# Reading the interface of a minibinder against TnsD

The binder covers a glycine-rich loop and the neighbouring helical surface, a mix of aromatic, aliphatic and basic side chains, on a TnsD family Tn7-like transposition protein from Bacillaceae. Every structure here, and every gain, loss or tie, is a computed estimate rather than a measurement.

Target sequence: MAENPSANRSQLKDKGKGLHTWICKYDRDWYDKVTPKAQLGKERAGTVDWAKRDEECLGLAKEAVEIILKGEGKPTRVTPSNIRKTLGFGSWFHNKKLIRTQQYLEKIKEEIDDFRVRKIKWAINEMVRNEYTLTPYKVQLYAGFGGSNREVRKLILKILYNPDNHI

Starting binder, 74 residues: SRREEMREYIRRLERLIAEGDPANADKAAAIFKEMEEKFELIKADSLEDIYEDESEDSDLFDAFFDVRIKVFFQ

Folding the sequences together gives this model.
């Protein structure tokens, strides 16, 4: 849990949906300061402090990862794009001048097999809660996979029928 | 477009589900399977694997998942 840039963050958490609203507002203000009207031949002396913006974005990206991983319902893959969407940011979020943020996004993005396992475990937990019969085929469908995906079926069989893996 | 065709399949499924007639279960499953084959989803990890992740598609992805659950688990 990040302490600061935290005054706005605590305000956003209190509203339950305020994180996205605050981010959209903050994104709009930032966008207005750095976008095409400066390109109309007028020098806008206000320079973008990329290091400060990077620090703020890094903190927000970490919060977005928590939101994604702790979300109820169908899992969302941790990717740079899904982190951006969770924050409500535009494509500028992928700007390479956000050095620490981009390094974090590369480090934290979820490998496909890790995401597959997370979907399978989520599906099993949901099916147990709803008292559905746990068969490999049903787990595969509930997790959102195509029914003929053999690599995923192997993972499901391993998780369901191999107690050494400890769910 | 492929997305609009997929939305048409989802609308058909939603209408069948809304009728609430248990006799429609096999028909709904067949329509869903036809959709999966048409859009090459039967071997996929997710709908996102076939379509690039665009912000306007999230409602489509959610609707696709929701009808799958309703058809096969409810």

The binder meets the target mainly through its loop around residues 42 to 45 and its third helix. Edited positions always belong to the binder, and the partners named for them belong to the target.

## Design 1: Position 45

Changing aspartate 45 to glutamine ranks far lower than the start. This loop aspartate forms a salt bridge with Arg116, rests against Phe145 and hydrogen bonds with Lys119 and Asn149. The variant cannot be placed reliably, plausibly because a longer, neutral side chain cannot replace the charge pair.

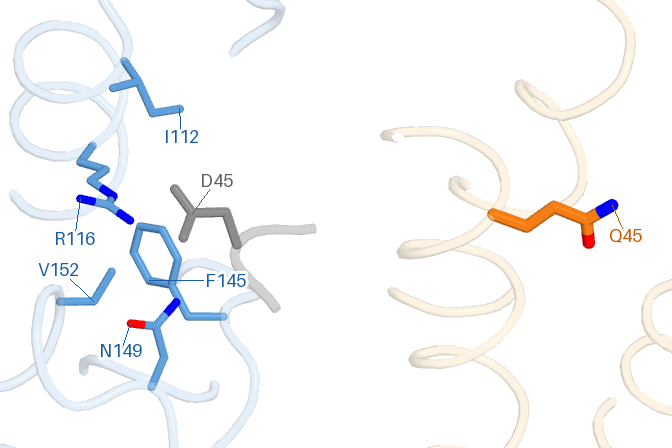
Aspartate 45 to glutamine, overlaid on the earlier pose near Arg116, Phe145 and Asn149, with the old side chain gray, the new one orange and target residues blue. Only one of the repeated predictions is pictured each time, with dashes for its possible hydrogen bonds; the discussion ignores those that don't recur across predictions.

## Design 2: Positions 69 and 73

Isoleucine 69 to valine with phenylalanine 73 to methionine ranks far below the start. In helix 3, Ile69 leans on Tyr142, while Phe73 nestles among Met127, Tyr132, Lys138, Leu141 and Tyr142. No dependable pose emerges. Both edits may loosen hydrophobic packing, but their effects are not separated here.

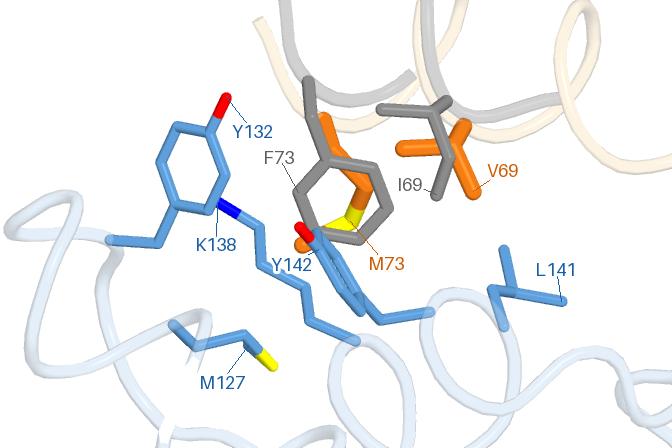
Isoleucine 69 to valine and phenylalanine 73 to methionine, with Met127, Tyr132, Leu141 and Tyr142.

## Design 3: Position 46

With serine 46 to aspartate, the design ranks lower. The loop serine only grazes Lys119 and Gly144, and the variant's placement is uncertain. An acid near a lysine looks reasonable, so the contacts do not explain the drop.

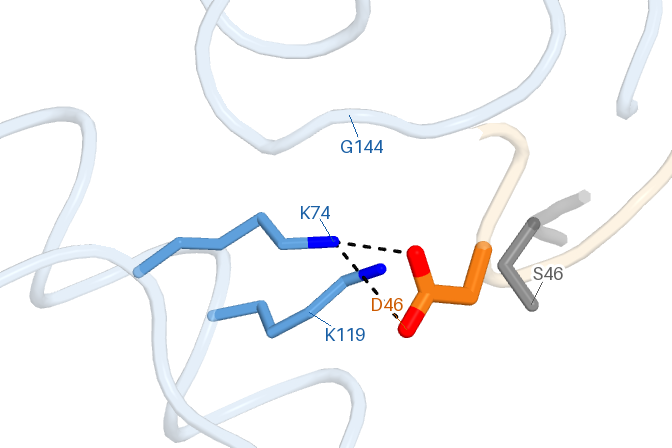
Serine 46 to aspartate, near Lys74, Lys119 and Gly144.

## Design 4: Position 42

Isoleucine 42 to alanine ranks higher and becomes the running best. The side-chain contact with Ser148 goes, but the backbone hydrogen bonds to Gly147, Ser148 and Asn149 remain. The binder's Glu36 also gains a hydrogen bond to the Gly147 backbone. Less bulk may let the two loops settle together.

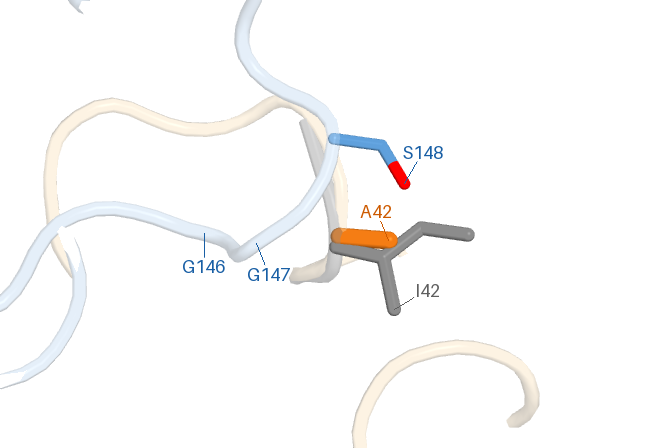
Isoleucine 42 to alanine, beside Gly146, Gly147 and Ser148.

## Design 5: Positions 44 and 68

Pairing alanine 44 to methionine with arginine 68 to asparagine ranks far below the running best. Ala44 bonds through its backbone to Gly146 and Asn149, and Arg68 reaches from helix 3 to the backbone of Leu141, Gly144 and Phe145. The variant finds no reliable position. Methionine could crowd the loop, asparagine could fall short, or both.

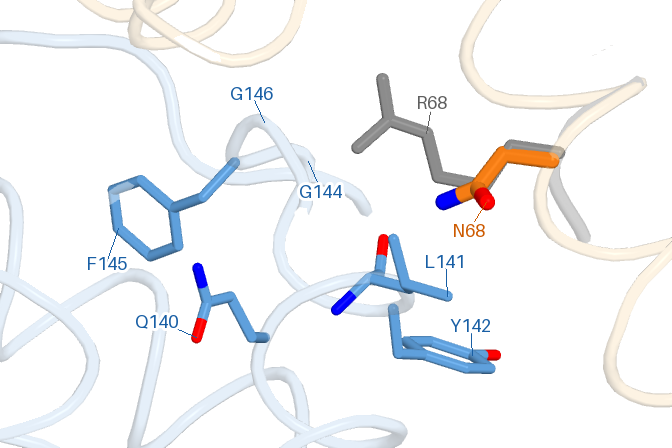
Arginine 68 to asparagine, overlaid on the earlier pose near Leu141, Gly144 and Phe145.

## Design 6: Positions 69 and 72

A design carrying isoleucine 69 to leucine and phenylalanine 72 to histidine ranks much lower. Leu69 still meets Tyr142, and His72 still meets Leu141, adding a backbone hydrogen bond to Lys138. However, Glu36 loses its bond to Gly147, and Asp45 no longer lies against Arg116. Altered shape or polarity in helix 3 may disturb the wider fit, though neither edit is isolated.

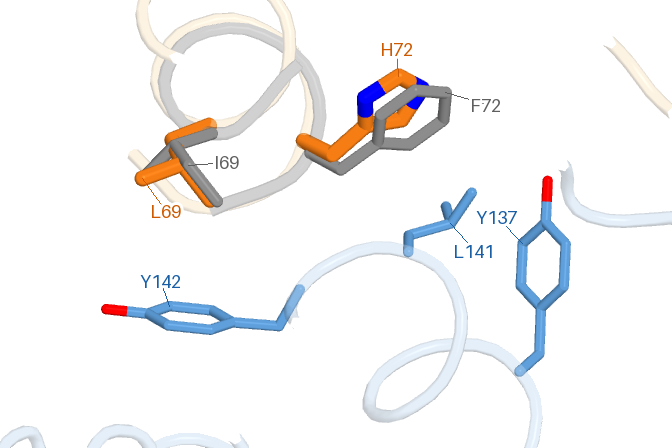
Isoleucine 69 to leucine and phenylalanine 72 to histidine, with Tyr137, Leu141 and Tyr142.

## Design 7: Positions 46 and 65

Serine 46 to aspartate together with phenylalanine 65 to tyrosine ranks higher, and both edits join Ala42 in the running best. In helix 3, Phe65 lies against Lys74 and Trp122. Tyrosine keeps the Lys74 contact, gives up Trp122 and hydrogen bonds to the Tyr142 backbone, a natural job for its hydroxyl. Asp46 only brushes Phe115 and Lys119, while the binder's Asp62 gains a salt bridge with Lys13.

Since Asp46 alone ranks lower in design 3, tyrosine is the tempting explanation. But the background now differs, and tyrosine is not tested alone.

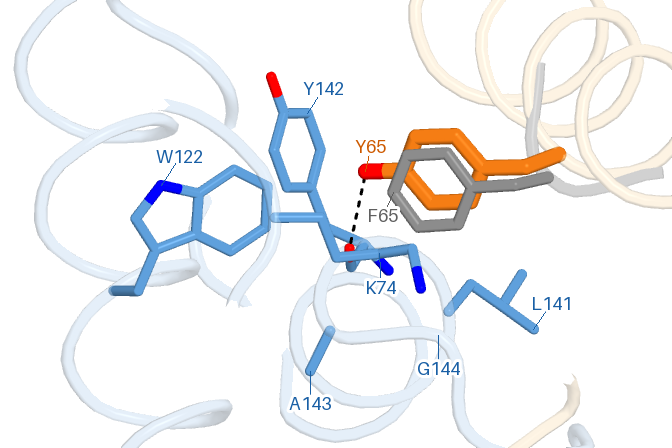
Phenylalanine 65 to tyrosine, near Lys74, Trp122 and Tyr142.

## Design 8: Position 73

On its own, phenylalanine 73 to methionine ranks lower. Methionine keeps most of the ring's neighbours but misses Met127. Phe72 picks up Tyr137, while Arg68 lets go of Gly144 and Asp62 of Lys13. A flat, rigid ring probably fills this pocket better than a flexible chain.

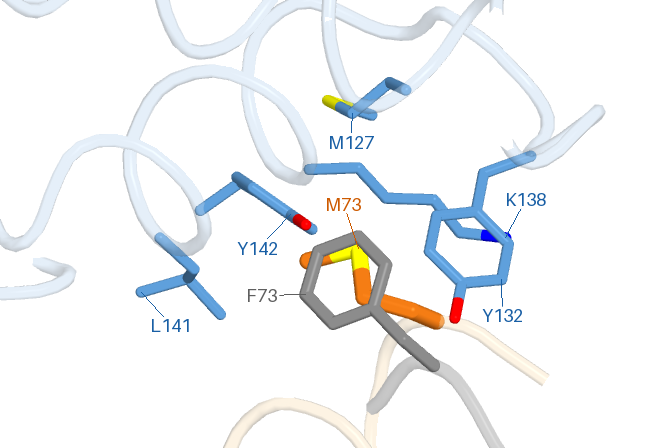
Phenylalanine 73 to methionine, among Met127, Tyr132, Lys138, Leu141 and Tyr142.

## Design 9: Position 40

Glutamate 40 to aspartate ranks about level, so the running best stands. Neither acid at this loop position makes lasting contact with the target. Tyr65 gains a contact with Gly144, and the bridge from Asp62 to Lys13 disappears, which suggests that bridge is dispensable.

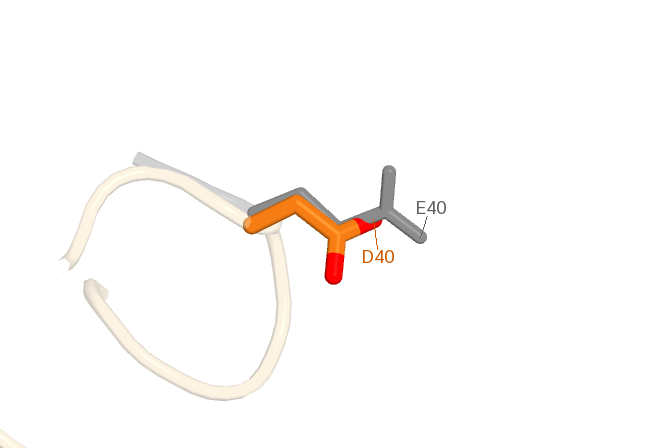
Glutamate 40 to aspartate, with no target residue close enough to draw.

## Design 10: Positions 36 and 72

Combining glutamate 36 to tryptophan with phenylalanine 72 to isoleucine ranks far lower. Trp36, in helix 2, loses the glutamate's bond to Gly147, and Ile72 hardly reaches Leu141, which the phenyl ring rests on. The binder moves, and Ala42 loses its backbone bonds to the target loop. New contacts, including a salt bridge from Asp49 to Arg116, do not appear to compensate. Either edit could be responsible.

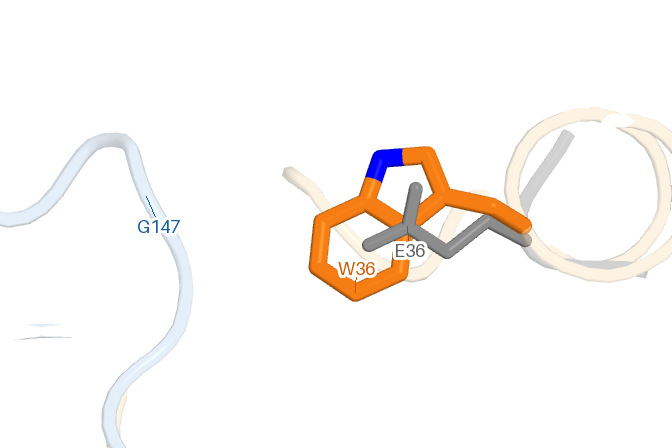
Glutamate 36 to tryptophan near Gly147, with the old binder overlaid on the new pose.

## Design 11: Positions 65 and 72

Tyrosine 65 to tryptophan plus phenylalanine 72 to isoleucine also ranks far lower. With no trustworthy pose, the original contacts with Lys74, Tyr142, Lys138 and Leu141 cannot be followed. Tryptophan is bulkier and lacks the hydroxyl, while isoleucine lacks the flat ring, so both are suspects.

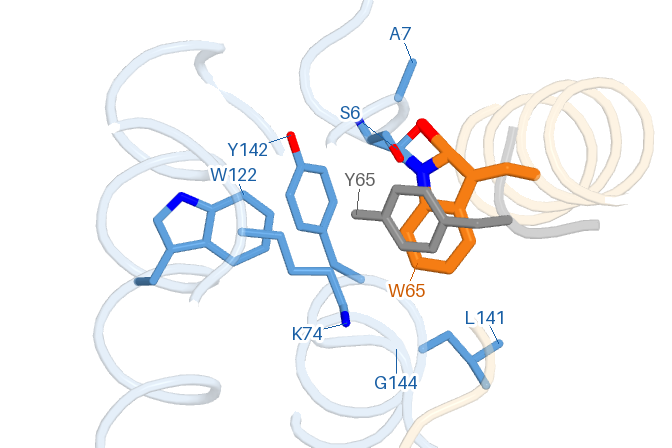
Tyrosine 65 to tryptophan, near Lys74, Trp122 and Tyr142.

## Design 12: Position 65

The single edit tyrosine 65 to leucine ranks far beneath the running best. Leucine keeps neither the Lys74 contact nor the bond to the Tyr142 backbone. The binder repositions, with Leu47 gaining a backbone bond to Gly144 as Arg68 loses its own. Hydrophobicity alone seems insufficient where a phenyl or phenol ring fits.

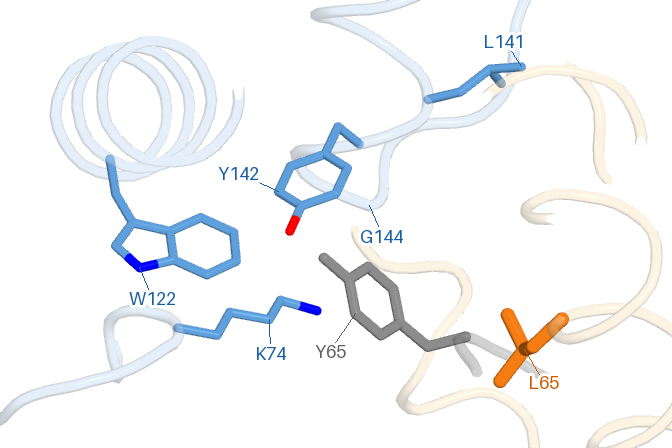
Tyrosine 65 to leucine, with Lys74, Trp122, Tyr142 and Gly144.

## Design 13: Position 36

Switching glutamate 36 to leucine ranks much lower. Leucine's side chain cannot hydrogen bond to the Gly147 backbone and finds no stable partner instead. Ala42 and Ala44 also lose their bonds to Asn149, so the glutamate may help hold the loops in register.

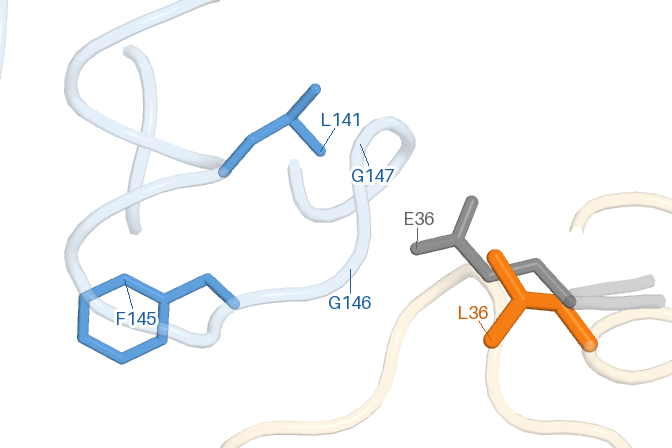
Glutamate 36 to leucine, near Phe145, Gly146 and Gly147.

## Design 14: Position 48

With glutamate 48 to tyrosine, the rank is essentially unchanged, and the edit is not kept. The loop glutamate only skims Asn82, whereas tyrosine lies against Lys74. That gain may be offset as Asp45 loses Phe145, Arg68 its bond to Gly144, and Asp62 its bridge to Lys13.

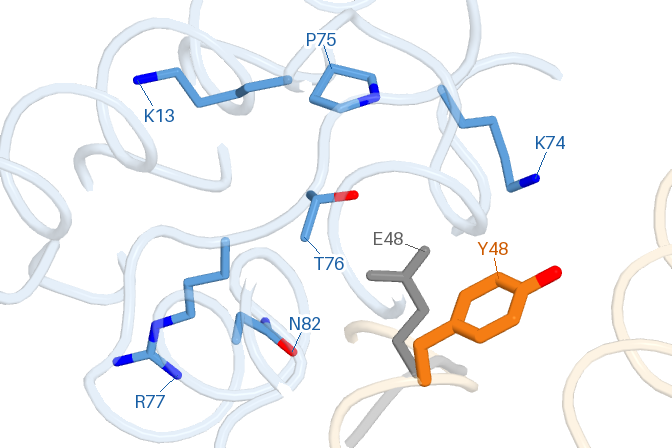
Glutamate 48 to tyrosine, near Lys74 and Asn82.

## Design 15: Position 41

Leucine 41 to isoleucine ranks higher and becomes the running best. Both loop residues make only glancing contact with Gly146, so the contacts offer no explanation. Branching closer to the backbone might favor a useful loop shape.

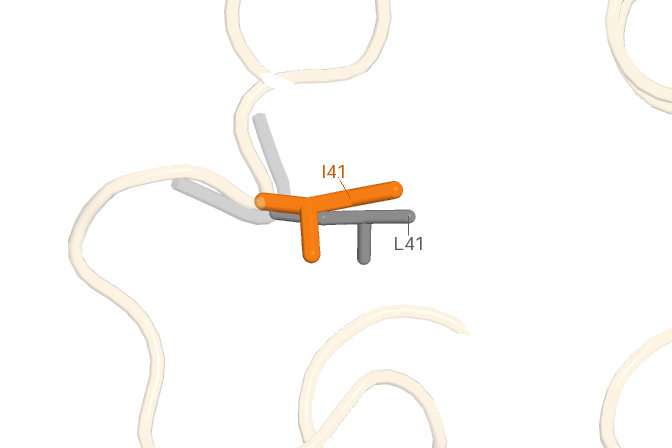
Leucine 41 to isoleucine, with no target residue near enough to show.

## What this target wants

The best design overall carries Ile41, Ala42, Asp46 and Tyr65. It ranks far higher than the start, and its interface is predicted with confidence.

Final sequence: SRREEMREYIRRLERLIAEGDPANADKAAAIFKEMEEKFEIAKADDLEDIYEDESEDSDLFDAFYDVRIKVFFQ

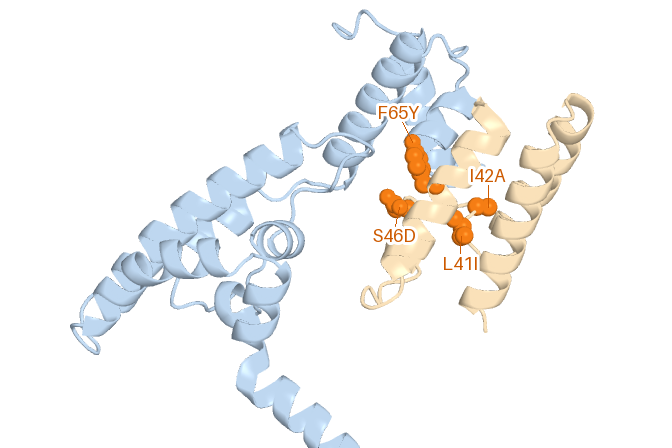
The final complex, with the target pale blue, the binder pale orange and the side chains changed from the start as orange spheres.

The predictions favor a binder loop whose residues 42 to 44 bond through their backbone to the target's Gly146 to Asn149, with a small side chain at 42 and isoleucine at 41. Acids support this arrangement: Glu36 bonds to the Gly147 backbone, and Asp45 pairs with Arg116. Asp46 bridges to Lys74 and Lys119 in the final model, though its own benefit is unproven.

In helix 3, they favor tyrosine at 65, bonding to the Tyr142 backbone, and phenylalanine at 73, filling the pocket by Met127 and Tyr132. Arg68, Ile69 and Phe72 contact the surface around Leu141 and Tyr142 and look worth keeping, although they are only changed in pairs with other edits.

The predictions argue against glutamine at 45, hydrophobic replacements at 36, leucine at 65 and methionine at 73. Positions 40 and 48 tolerate the edits tried, without gain.